The target is a bacterial PRD domain-containing protein, possibly a single domain of it. Its binding site is mostly helical and rich in acidic residues, with hydrophobic patches among them.

Target sequence: MKAVSVVTIKKELKHRSSEELLELCLRLSKFKKENKELLTYLLFESHDETGYIETVKAEIDEQFQTINTNSYFYIKKSVRKILRNIKKYARYSLKKETEVELLLHFCTALKDFEPSIFKNITLNNIYDRQIIAIKKIVSNLHEDLQYDYNLILEELEEVSYNSKIFKL

Starting antibody Fv: VH: QVQLVQSGAEVKKPGASVKVSCKAFGYTRKGKMTHWVRQAPGQGLEWVGWINIKKGRANYAQKFQGRVTMTRDTSISTAYMELSRLRSDDTAVYYCARVYILERYFEIWGQGTMVTVSS VL: DIQMTQSPSSVSASVGDRVTIACRASESRFAAYNWYQQRPGKAPQLLIYAAKFLASGVPSRFSGSGSGTDFTLTINSLQPEDFATYYCQQNLISSSTFGGGTKLEIK

Predicted starting complex, target first:
């Protein structure tokens, strides 16, 4: 069965009562975890974006704390999962500042992680690629935010450069 | 635990300069930025500016542009704030606070340095 | 320039009372909105960060709320140690602005 277009869905939804729309939203929220999470963001978090960001940062910190550090194989697997979660949490928000904040937090947690991620080429590449992605997003933000975020990016780039020089 | 220890009280005449120090003790990822905040007797908190200890870059509140200079000595983990052309209304307690660059709150404060400007 | 307008400038209250302090930013920014407590002769101490999150060791009788430009600090069931001056703050990465303060005095 093929889905109809969003235009067609919108046309049909315009004819539904408030009670019918409520039931549709409830069914969608029960269908997938991500639908429930998105609706939670839209109803309870979107008016307080900085609160949402702080909540997600705390969850990211918990995820980092539970990483099995016995080998870089487990560390890489966990780090990739955390990054997928971050991309998901950022996608619930339409604000690009949120993606920047969460990715900067991720990079900071990586740079401070023990054992050092700079001793593993895959983890180092993940770090460097996120720095590049952040810079691209920041370049499209308001100039006041560009100035502020570039202060942080300069520090995060210096860490990676110093690691390569000293072969840590 | 990070601890911030500031230099002792100073008495200065109008037109002089004062240099206040803020030394960090202990290991922290939170030592990148040092903010300075002052409080005149019986008055509220007033932000003066910040310095990045590692980079040496500083940013000042507009009110203090041209009169304040912030410096640091990385070898002893110390930030400095110098205020020139002192006036009697510069009499205040001067606090330093350390901030991790991504954290937007002042969790770690120095004990404060009283600067008195009187003739 | 951003201004943080804090009201009231002083409050007289009794132990056990509920007190609410308001803070209004002249502009909404992508910033942190924090609350500090300052006892006489002491440096300020962080109470609330990012509008609603309690700092480590802060009793649950303190709470923060608000978004956009309007923020509140609430103290439920005042204790003797809560009589102090309270400051709100709008904190950007590159700059900071404090409110004028609210002195909470015993009635």
């Amino acid at each position: 069965m093929k889905a109809v277009s969003v235009v067609t869905i919108k046309k049909e939804l315009k004819h539904r009562s408030s009670e019918e729309l409520l039931e549709l939203c409830l069914r969608l929220s029960k269908f997938k975890k991500e639908n429930k999470e998105l609706l939670t963001y839209l109803l309870f978090e979107s008016h307080d974006e900085t609160g949402y960001i702080e909540t997600v940062k705390a969850e990211i910190d918990e995820q980092f704390q539970t990483i099995n550090t016995n080998s870089y194989f487990y560390i890489k697997k966990s780090v990739r999962k955390i990054l997928r979660n971050i991309k998901k949490y950022a996608r619930y928000s339409l604000k690009k500042e949120t993606e920047v904040e969460l990715l900067l937090h991720f990079c900071t947690a990586l740079k401070d992680f023990e054992p050092s991620i700079f001793k593993n080429i895959t983890l180092n590449n993940i770090y460097d690629r996120q720095i590049i992605a952040i810079k691209k997003i920041v370049s499209n933000l308001h100039e006041d935010l560009q100035y502020d975020y570039n202060l942080i990016l300069e520090e995060l780039e210096e860490v990676s450069y110093n690691s390569k020089i000293f072969k840590l | 635990q990070v601890q911030l220890v500031q230099s002792g009280a100073e008495v200065k005449k109008p037109g002089a300069s004062v240099k206040v120090s803020c030394k960090a003790f202990g290991y922290t990822r939170k030592g990148k930025m040092t903010h300075w905040v002052r409080q005149a007797p019986g008055q509220g908190l007033e932000w003066v500016g910040w310095i990045n200890i590692k980079k040496g870059r500083a940013n000042y509140a507009q009110k203090f542009q041209g009169r304040v200079t912030m410096t640091r000595d990385t070898s002893i983990s110390t930030a400095y704030m110098e205020l020139s052309r002192l006036r009697s209304d510069d009499t205040a307690v001067y606090y330093c606070a350390r901030v991790y660059i991504l954290e937007r709150y002042f969790e770690i404060w120095g004990q404060g340095t009283m600067v008195t400007v009187s003739s | 320039d951003i201004q943080m307008t804090q009201s009231p400038s002083s409050v007289s209250a009794s132990v056990g009372d509920r007190v609410t302090i308001a803070c209004r930013a002249s502009e909404s920014r992508f910033a942190a909105y924090n609350w500090y407590q300052q006892r006489p002769g002491k440096a300020p101490q962080l109470l609330i960060y990012a509008a609603k999150f309690l700092a480590s060791g802060v009793p649950s009788r303190f709470s923060g709320s608000g978004s956009g430009t309007d923020f509140t600090l609430t103290i439920n069931s005042l204790q003797p140690e809560d009589f102090a001056t309270y400051y709100c703050q709008q904190n950007l990465i590159s700059s900071s602005t404090f409110g004028g303060g609210t002195k909470l005095e015993i009635k």

Binder residues carry H: for the heavy chain or L: for the light chain, target residues have no prefix, and numbering is sequential along each chain. Nothing here is measured: all structures and binding effects are computed. Each step modifies the parent, the best design so far.

## Step 1: H:52 and L:52

Are N to I at position H:52 and K to R at position L:52 together enhancing, neutral or detrimental for predicted affinity? H:N52 grazes E155, and L:K52 forms a salt bridge with D48.

Result: Enhancing, and both carry forward. L:R52 bridges E45 as well as D48, while H:I52 only brushes L151. Arginine's broad charged group plausibly suits this acidic pair, though neither substitution is tested alone.

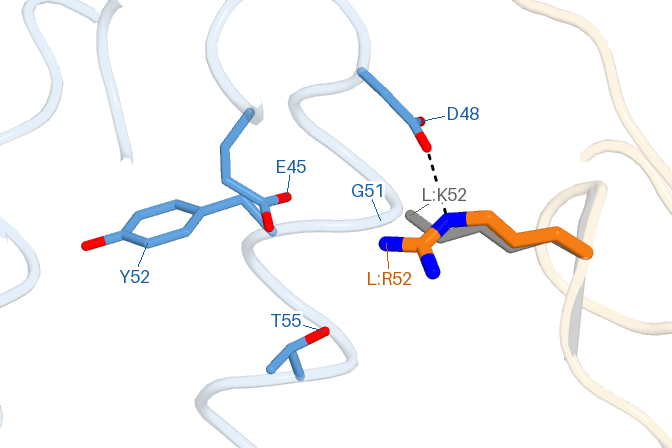
K to R at position L:52 near E45 and D48, with the old side chain gray, the new one orange and target residues blue. The close-ups each come from a single predicted structure, whose polar contacts are dashed; a bond that most other predictions lack is treated as absent in the text.

## Step 2: H:54 and L:53

What happens to modelled recognition with K to N at position H:54 and F to S at position L:53? H:K54 skims E155 and E158, while L:F53 rests against G51 and E54.

Result: Recognition suffers, so the parent stays. H:N54 hydrogen-bonds to E155, but L:S53 makes no lasting contact. Losing the ring's packing, a positive charge near acidic residues, or both may be responsible.

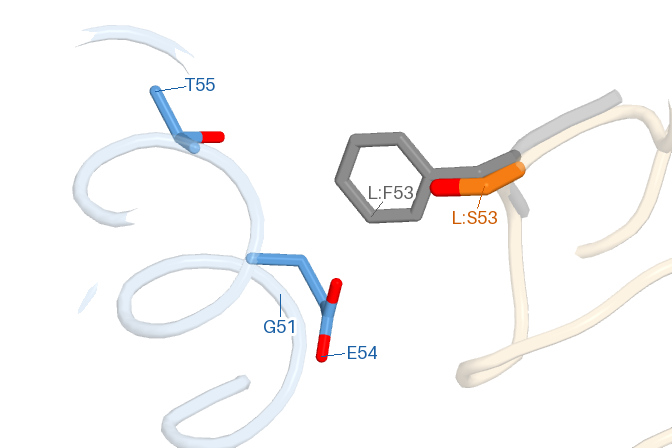
F to S at position L:53, beside G51, E54 and T55.

## Step 3: H:29 and L:30

Do R to K at position H:29 and F to L at position L:30 make a gain-of-binding variant? H:R29 lies against D112, and L:F30 against I53, E97 and E101.

Result: No, it is predicted to lose binding and is dropped. H:K29 forms a salt bridge with E114, while L:L30 touches E49, I53 and E97. The lost packing against D112 and E101 may outweigh these new contacts.

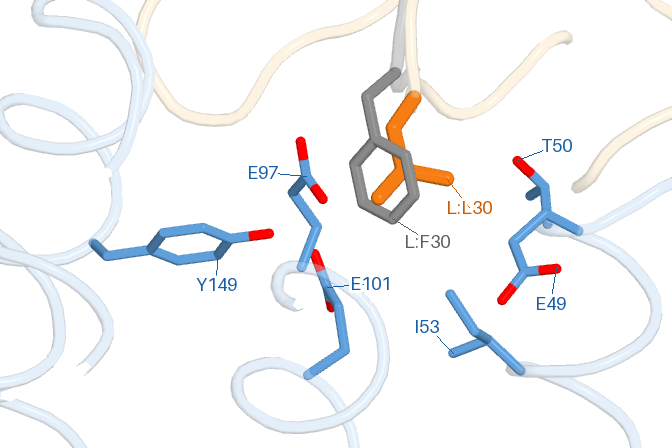
F to L at position L:30, among E49, I53, E97 and E101.

## Step 4: H:102 and L:32

How would L to T at position H:102 and A to Y at position L:32 change engagement with the target? H:L102 contacts L104, H105 and I152, whereas L:A32 has no consistent partner.

Result: They strengthen predicted engagement, and both join the parent. L:Y32 meets T50 and E54, hydrogen-bonding to the latter. H:T102 keeps only I152, and the L:A31 backbone loses its hydrogen bond to T50. Tyrosine may more than compensate by filling space that alanine leaves empty.

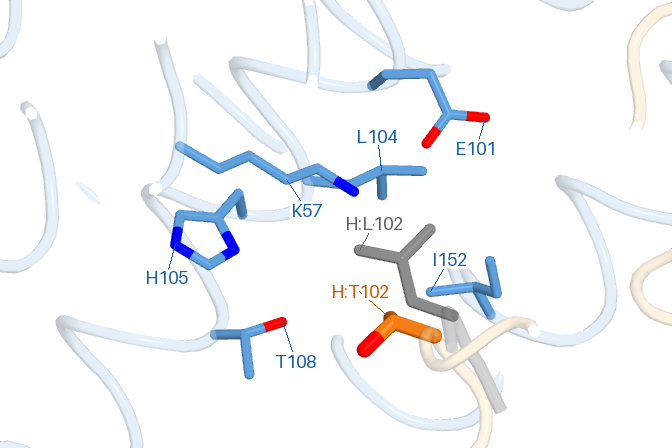
L to T at position H:102, near L104, H105, T108 and I152.

## Step 5: H:54 and H:103

Is computed binding increased, decreased or unchanged by K to R at position H:54 and E to Y at position H:103? H:K54 lightly touches E155, E158 and N162, and H:E103 makes no stable contact.

Result: Essentially unchanged, so neither is kept. H:R54 forms salt bridges with E155 and E158, H:Y103 remains unengaged, and H:R29 and H:Y100 pick up D112. The contacts do not explain why no benefit follows.

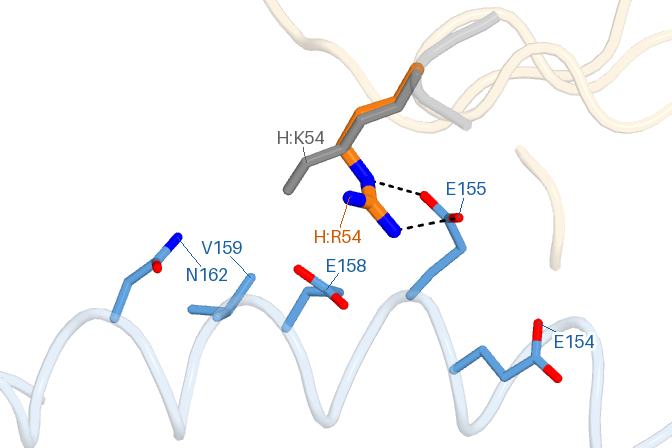
K to R at position H:54, near E155, E158 and N162.

## Step 6: L:29 and L:32

Are R to W at position L:29 and Y to R at position L:32 enhancing, neutral or detrimental for predicted affinity? L:R29 grazes D144, while L:Y32 contacts T50 and hydrogen-bonds to E54.

Result: Neutral, and the parent stands. L:W29 settles against D144. L:R32 retains the packing and forms salt bridges with E54 and E101, but repulsion from the target's nearby K57 may offset them.

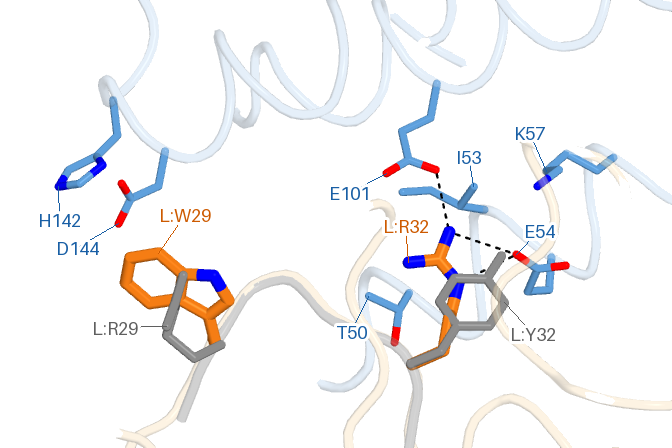
Y to R at position L:32 and R to W at position L:29, with E54, K57, E101 and D144.

## Step 7: H:30 and L:30

Can you help me understand how K to R at position H:30 and F to T at position L:30 affect recognition? H:K30 just reaches E155, and L:F30 nestles among E49, I53, E97 and E101.

Result: Modelled recognition looks much the same, and neither is adopted. H:R30 gains a salt bridge with D112, while L:T30 trades the ring's contacts for L145. A gain may balance a loss, or threonine may simply be tolerated.

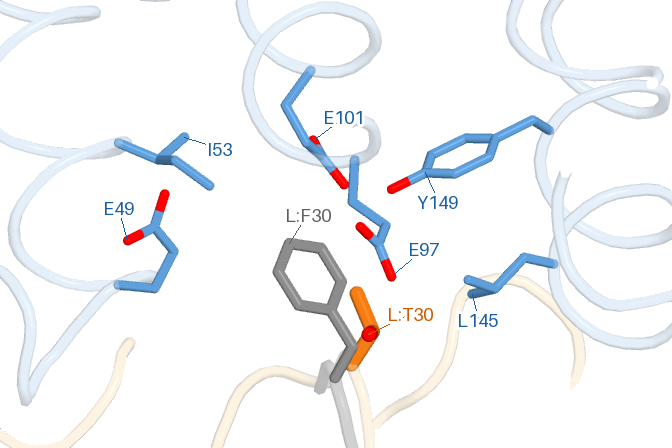
F to T at position L:30, with I53, E97, E101 and L145.

## Step 8: H:101 and L:94

Should I to P at position H:101 with S to G at position L:94 count as a gain-of-binding variant? H:I101 sits against L151 and I152, while L:S94 touches Y147 and hydrogen-bonds to D148.

Result: No, predicted binding falls, and the parent remains. H:P101 hardly reaches I152, neighbouring H:T102 loses it, and L:G94 offers only a backbone hydrogen bond to D148. Poorer coverage of the hydrophobic patch is a likely cause, and both substitutions could also alter loop shape.

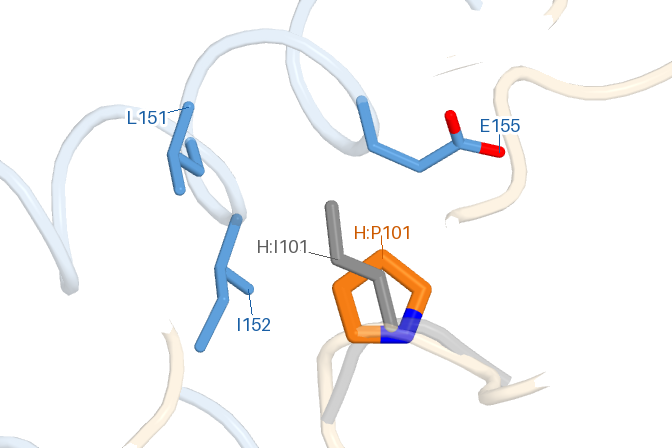
I to P at position H:101, beside L151, I152 and E155.

## Step 9: H:104 and L:30

How would R to K at position H:104 and F to L at position L:30 alter engagement? H:R104 forms a salt bridge with E101, which L:F30 touches along with E49, I53 and E97.

Result: They weaken computed engagement and are discarded. H:K104 preserves the bridge, while L:L30 adds T50 but again loses E101. Leucine may fit less well than the flat ring, although lysine could share the blame.

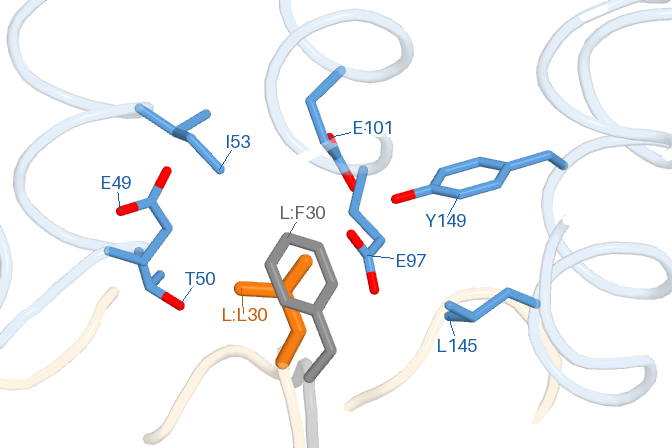
F to L at position L:30, surrounded by E49, T50, I53, E97 and E101.

## Step 10: H:50 and L:49

Is predicted binding increased, decreased or unchanged by W to V at position H:50 and Y to H at position L:49? H:W50 leans on L151, and the framework residue L:Y49 on E54.

Result: About unchanged, so the parent is retained. L:H49 still meets E54, while H:V50 loses touch with the target. H:I52 gains packing against L151 and E155, perhaps compensating for this and for contacts lost by H:I101 and H:T102.

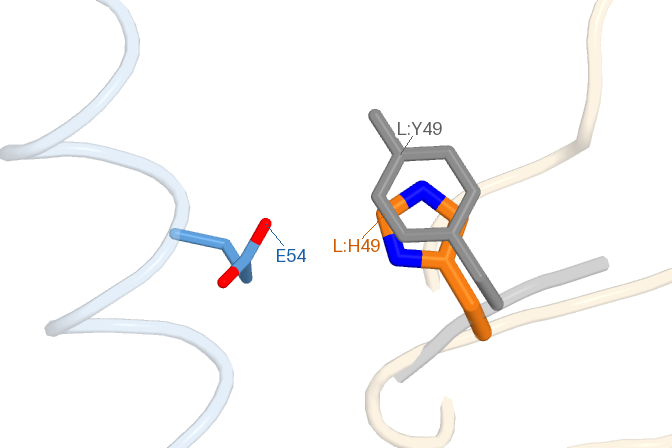
Y to H at position L:49, next to E54.

## Step 11: H:31, L:32 and L:93

Are G to Y at position H:31, Y to W at position L:32 and I to L at position L:93 enhancing, neutral or detrimental for modelled affinity? The H:G31 backbone hydrogen-bonds to E155, L:Y32 contacts T50 and E54, and L:I93 touches D148, Y149 and I152.

Result: Enhancing, and all three carry forward. H:Y31 lies across K111, D112 and L156. L:W32 adds I53 and E101 while keeping a hydrogen bond to E54, and L:L93 has the same partners as before. Wider coverage by the two aromatics is a plausible reason, though their shares cannot be separated.

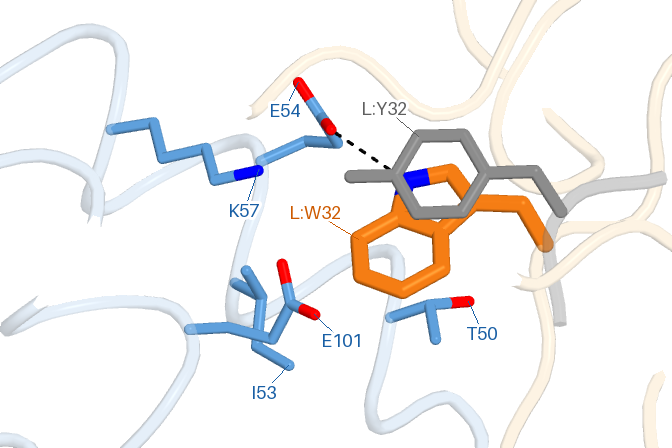
Y to W at position L:32, among T50, I53, E54 and E101.

## Step 12: H:57 and L:53

What do R to K at position H:57 and F to I at position L:53 mean for recognition? H:R57 touches L151 and forms a salt bridge with E154, while L:F53 covers G51 and E54.

Result: Predicted recognition is essentially the same, and neither is kept. H:K57 retains L151 without the bridge. L:I53 preserves the packing that serine loses, suggesting that hydrophobic bulk suffices here.

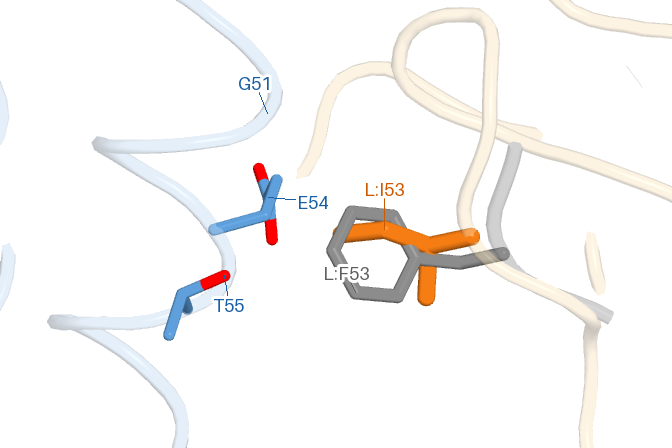
F to I at position L:53, beside G51, E54 and T55.

## Step 13: H:31 and L:30

Is Y to L at position H:31 with F to L at position L:30 a gain-of-binding variant? H:Y31 contacts K111, D112 and L156, and L:F30 contacts E49, T50, I53, E97 and E101.

Result: No, it is expected to lose binding, so the parent stays. H:L31 adds T108 and E155, but L:L30 gives up I53 and E101, and L:L92 separates from L145. The light-chain losses seem the likelier cause.

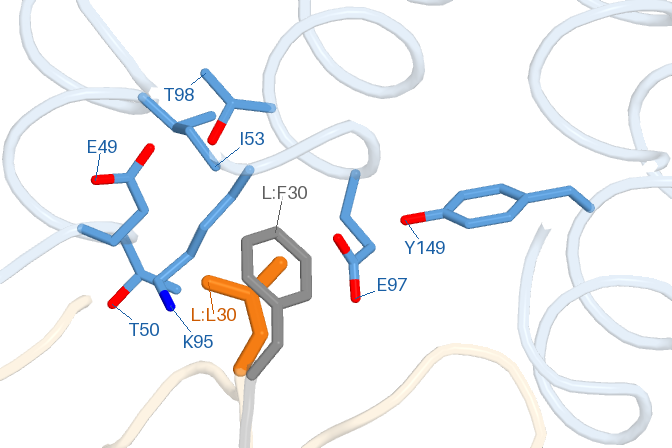
F to L at position L:30, near E49, T50, I53 and E97.

## Step 14: H:58, H:102 and L:93

How would engagement respond to A to M at position H:58, T to I at position H:102 and L to Y at position L:93? H:A58 brushes L151, and L:L93 meets D148, Y149 and I152. In this parent, H:T102 touches L104, H105 and T108, hydrogen-bonding to H105 and, through its backbone, to K57.

Result: Modelled engagement weakens, and none is retained. H:I102 contacts T108 and I152 without either hydrogen bond, L:Y93 loses Y149, and H:M58 only skims Y147. H:Y31 also loses K111 and D112. The missing hydrogen bonds and disturbed packing may both contribute.

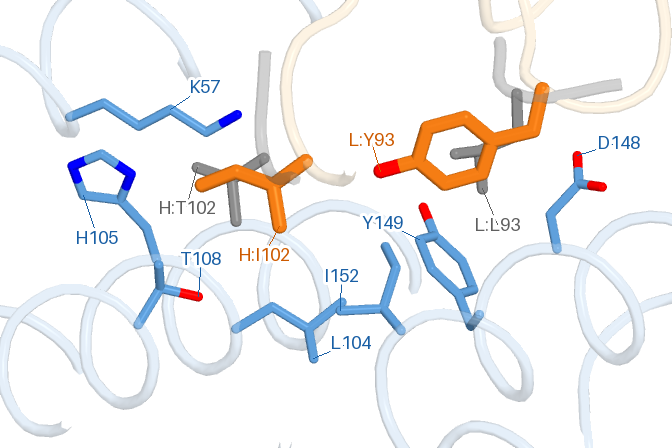
T to I at position H:102 and L to Y at position L:93, with H105, T108, D148, Y149 and I152.

## Step 15: H:31 and H:57

Is computed binding increased, decreased or unchanged by Y to Q at position H:31 and R to Y at position H:57? H:Y31 spans K111, D112 and L156, while H:R57 touches L151 and pairs with E154.

Result: Roughly unchanged, and the parent stands. H:Q31 keeps K111 and L156 and hydrogen-bonds to D112. H:Y57 keeps L151 and hydrogen-bonds to E154. Reaching the same partners through different chemistry probably explains the tolerance.

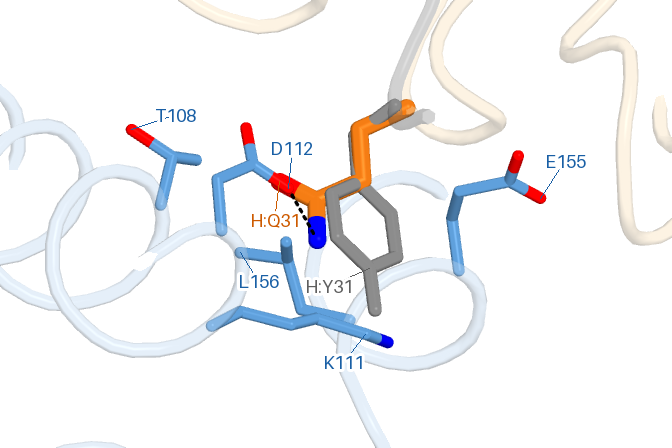
Y to Q at position H:31, near K111, D112 and L156.

## Step 16: H:31, H:54 and L:32

Are Y to Q at position H:31, K to H at position H:54 and W to Q at position L:32 enhancing, neutral or detrimental for predicted affinity? H:Y31 covers K111, D112 and L156. H:K54, close to the like-charged K111, contacts E155 and forms a salt bridge with E158. L:W32 spans T50, I53, E54 and E101.

Result: Detrimental, and all are dropped. H:Q31 has no lasting contact this time, H:H54 only hydrogen-bonds to E158, and L:Q32 keeps just the hydrogen bond to E54. These bonds apparently cannot replace broad packing and a salt bridge.

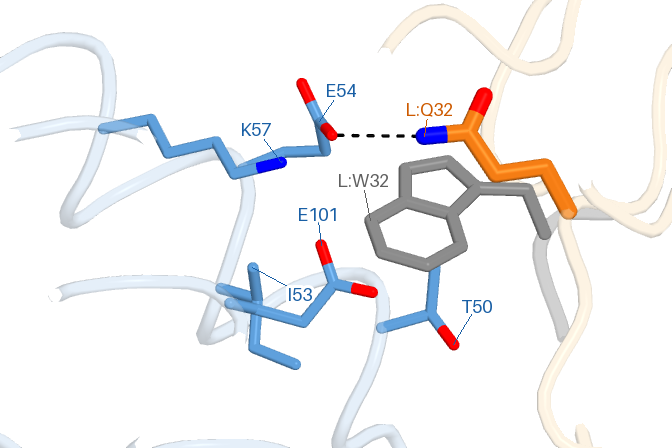
W to Q at position L:32, among T50, I53, E54 and E101.

## Which design is best overall?

The design from step 11, which also carries the substitutions of steps 1 and 4, is predicted to be far better than the start, and its interface is modelled with confidence.

Final sequence: VH: QVQLVQSGAEVKKPGASVKVSCKAFGYTRKYKMTHWVRQAPGQGLEWVGWIIIKKGRANYAQKFQGRVTMTRDTSISTAYMELSRLRSDDTAVYYCARVYITERYFEIWGQGTMVTVSS VL: DIQMTQSPSSVSASVGDRVTIACRASESRFAWYNWYQQRPGKAPQLLIYAARFLASGVPSRFSGSGSGTDFTLTINSLQPEDFATYYCQQNLLSSSTFGGGTKLEIK

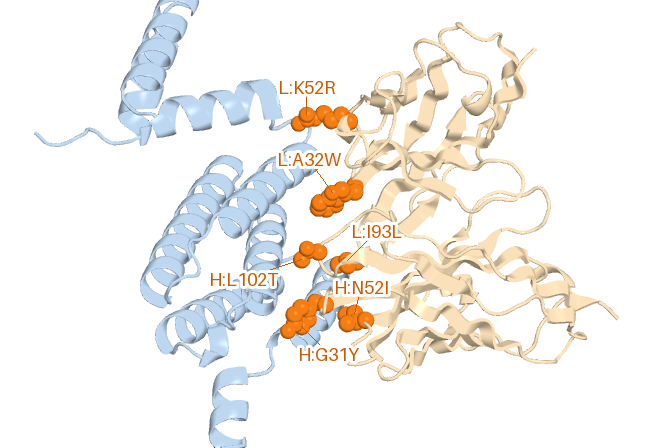
The final complex, with the target pale blue, the binder pale orange and side chains that differ from the start as orange spheres.

## What does this target want from a binder?

Because substitutions come in groups, preferences at single positions are inferences. On the light chain, the predictions favor broad packing around T50, I53, E54 and E101, supplied by L:F30 and a large, hydrogen-bonding residue at L:32, tryptophan in the best design. They also favor a hydrophobic F or I at L:53.

Around Y149, L151 and I152, they favor aliphatic side chains at H:52, H:101 and L:93. Polar threonine suits H:102 beside H105, and H:31 appears to benefit from a side chain reaching K111, D112 and L156. Positive charges at L:52, H:54, H:55 and H:104 complement the acidic surface, although extra salt bridges do not reliably help.

The predictions discourage leucine at L:30, which appears only in poorer variants, even though threonine is tolerated in one pairing. They also disfavor the combinations that put serine at L:53, glutamine at L:32, proline at H:101 or isoleucine at H:102, or that remove the positive charge at H:54.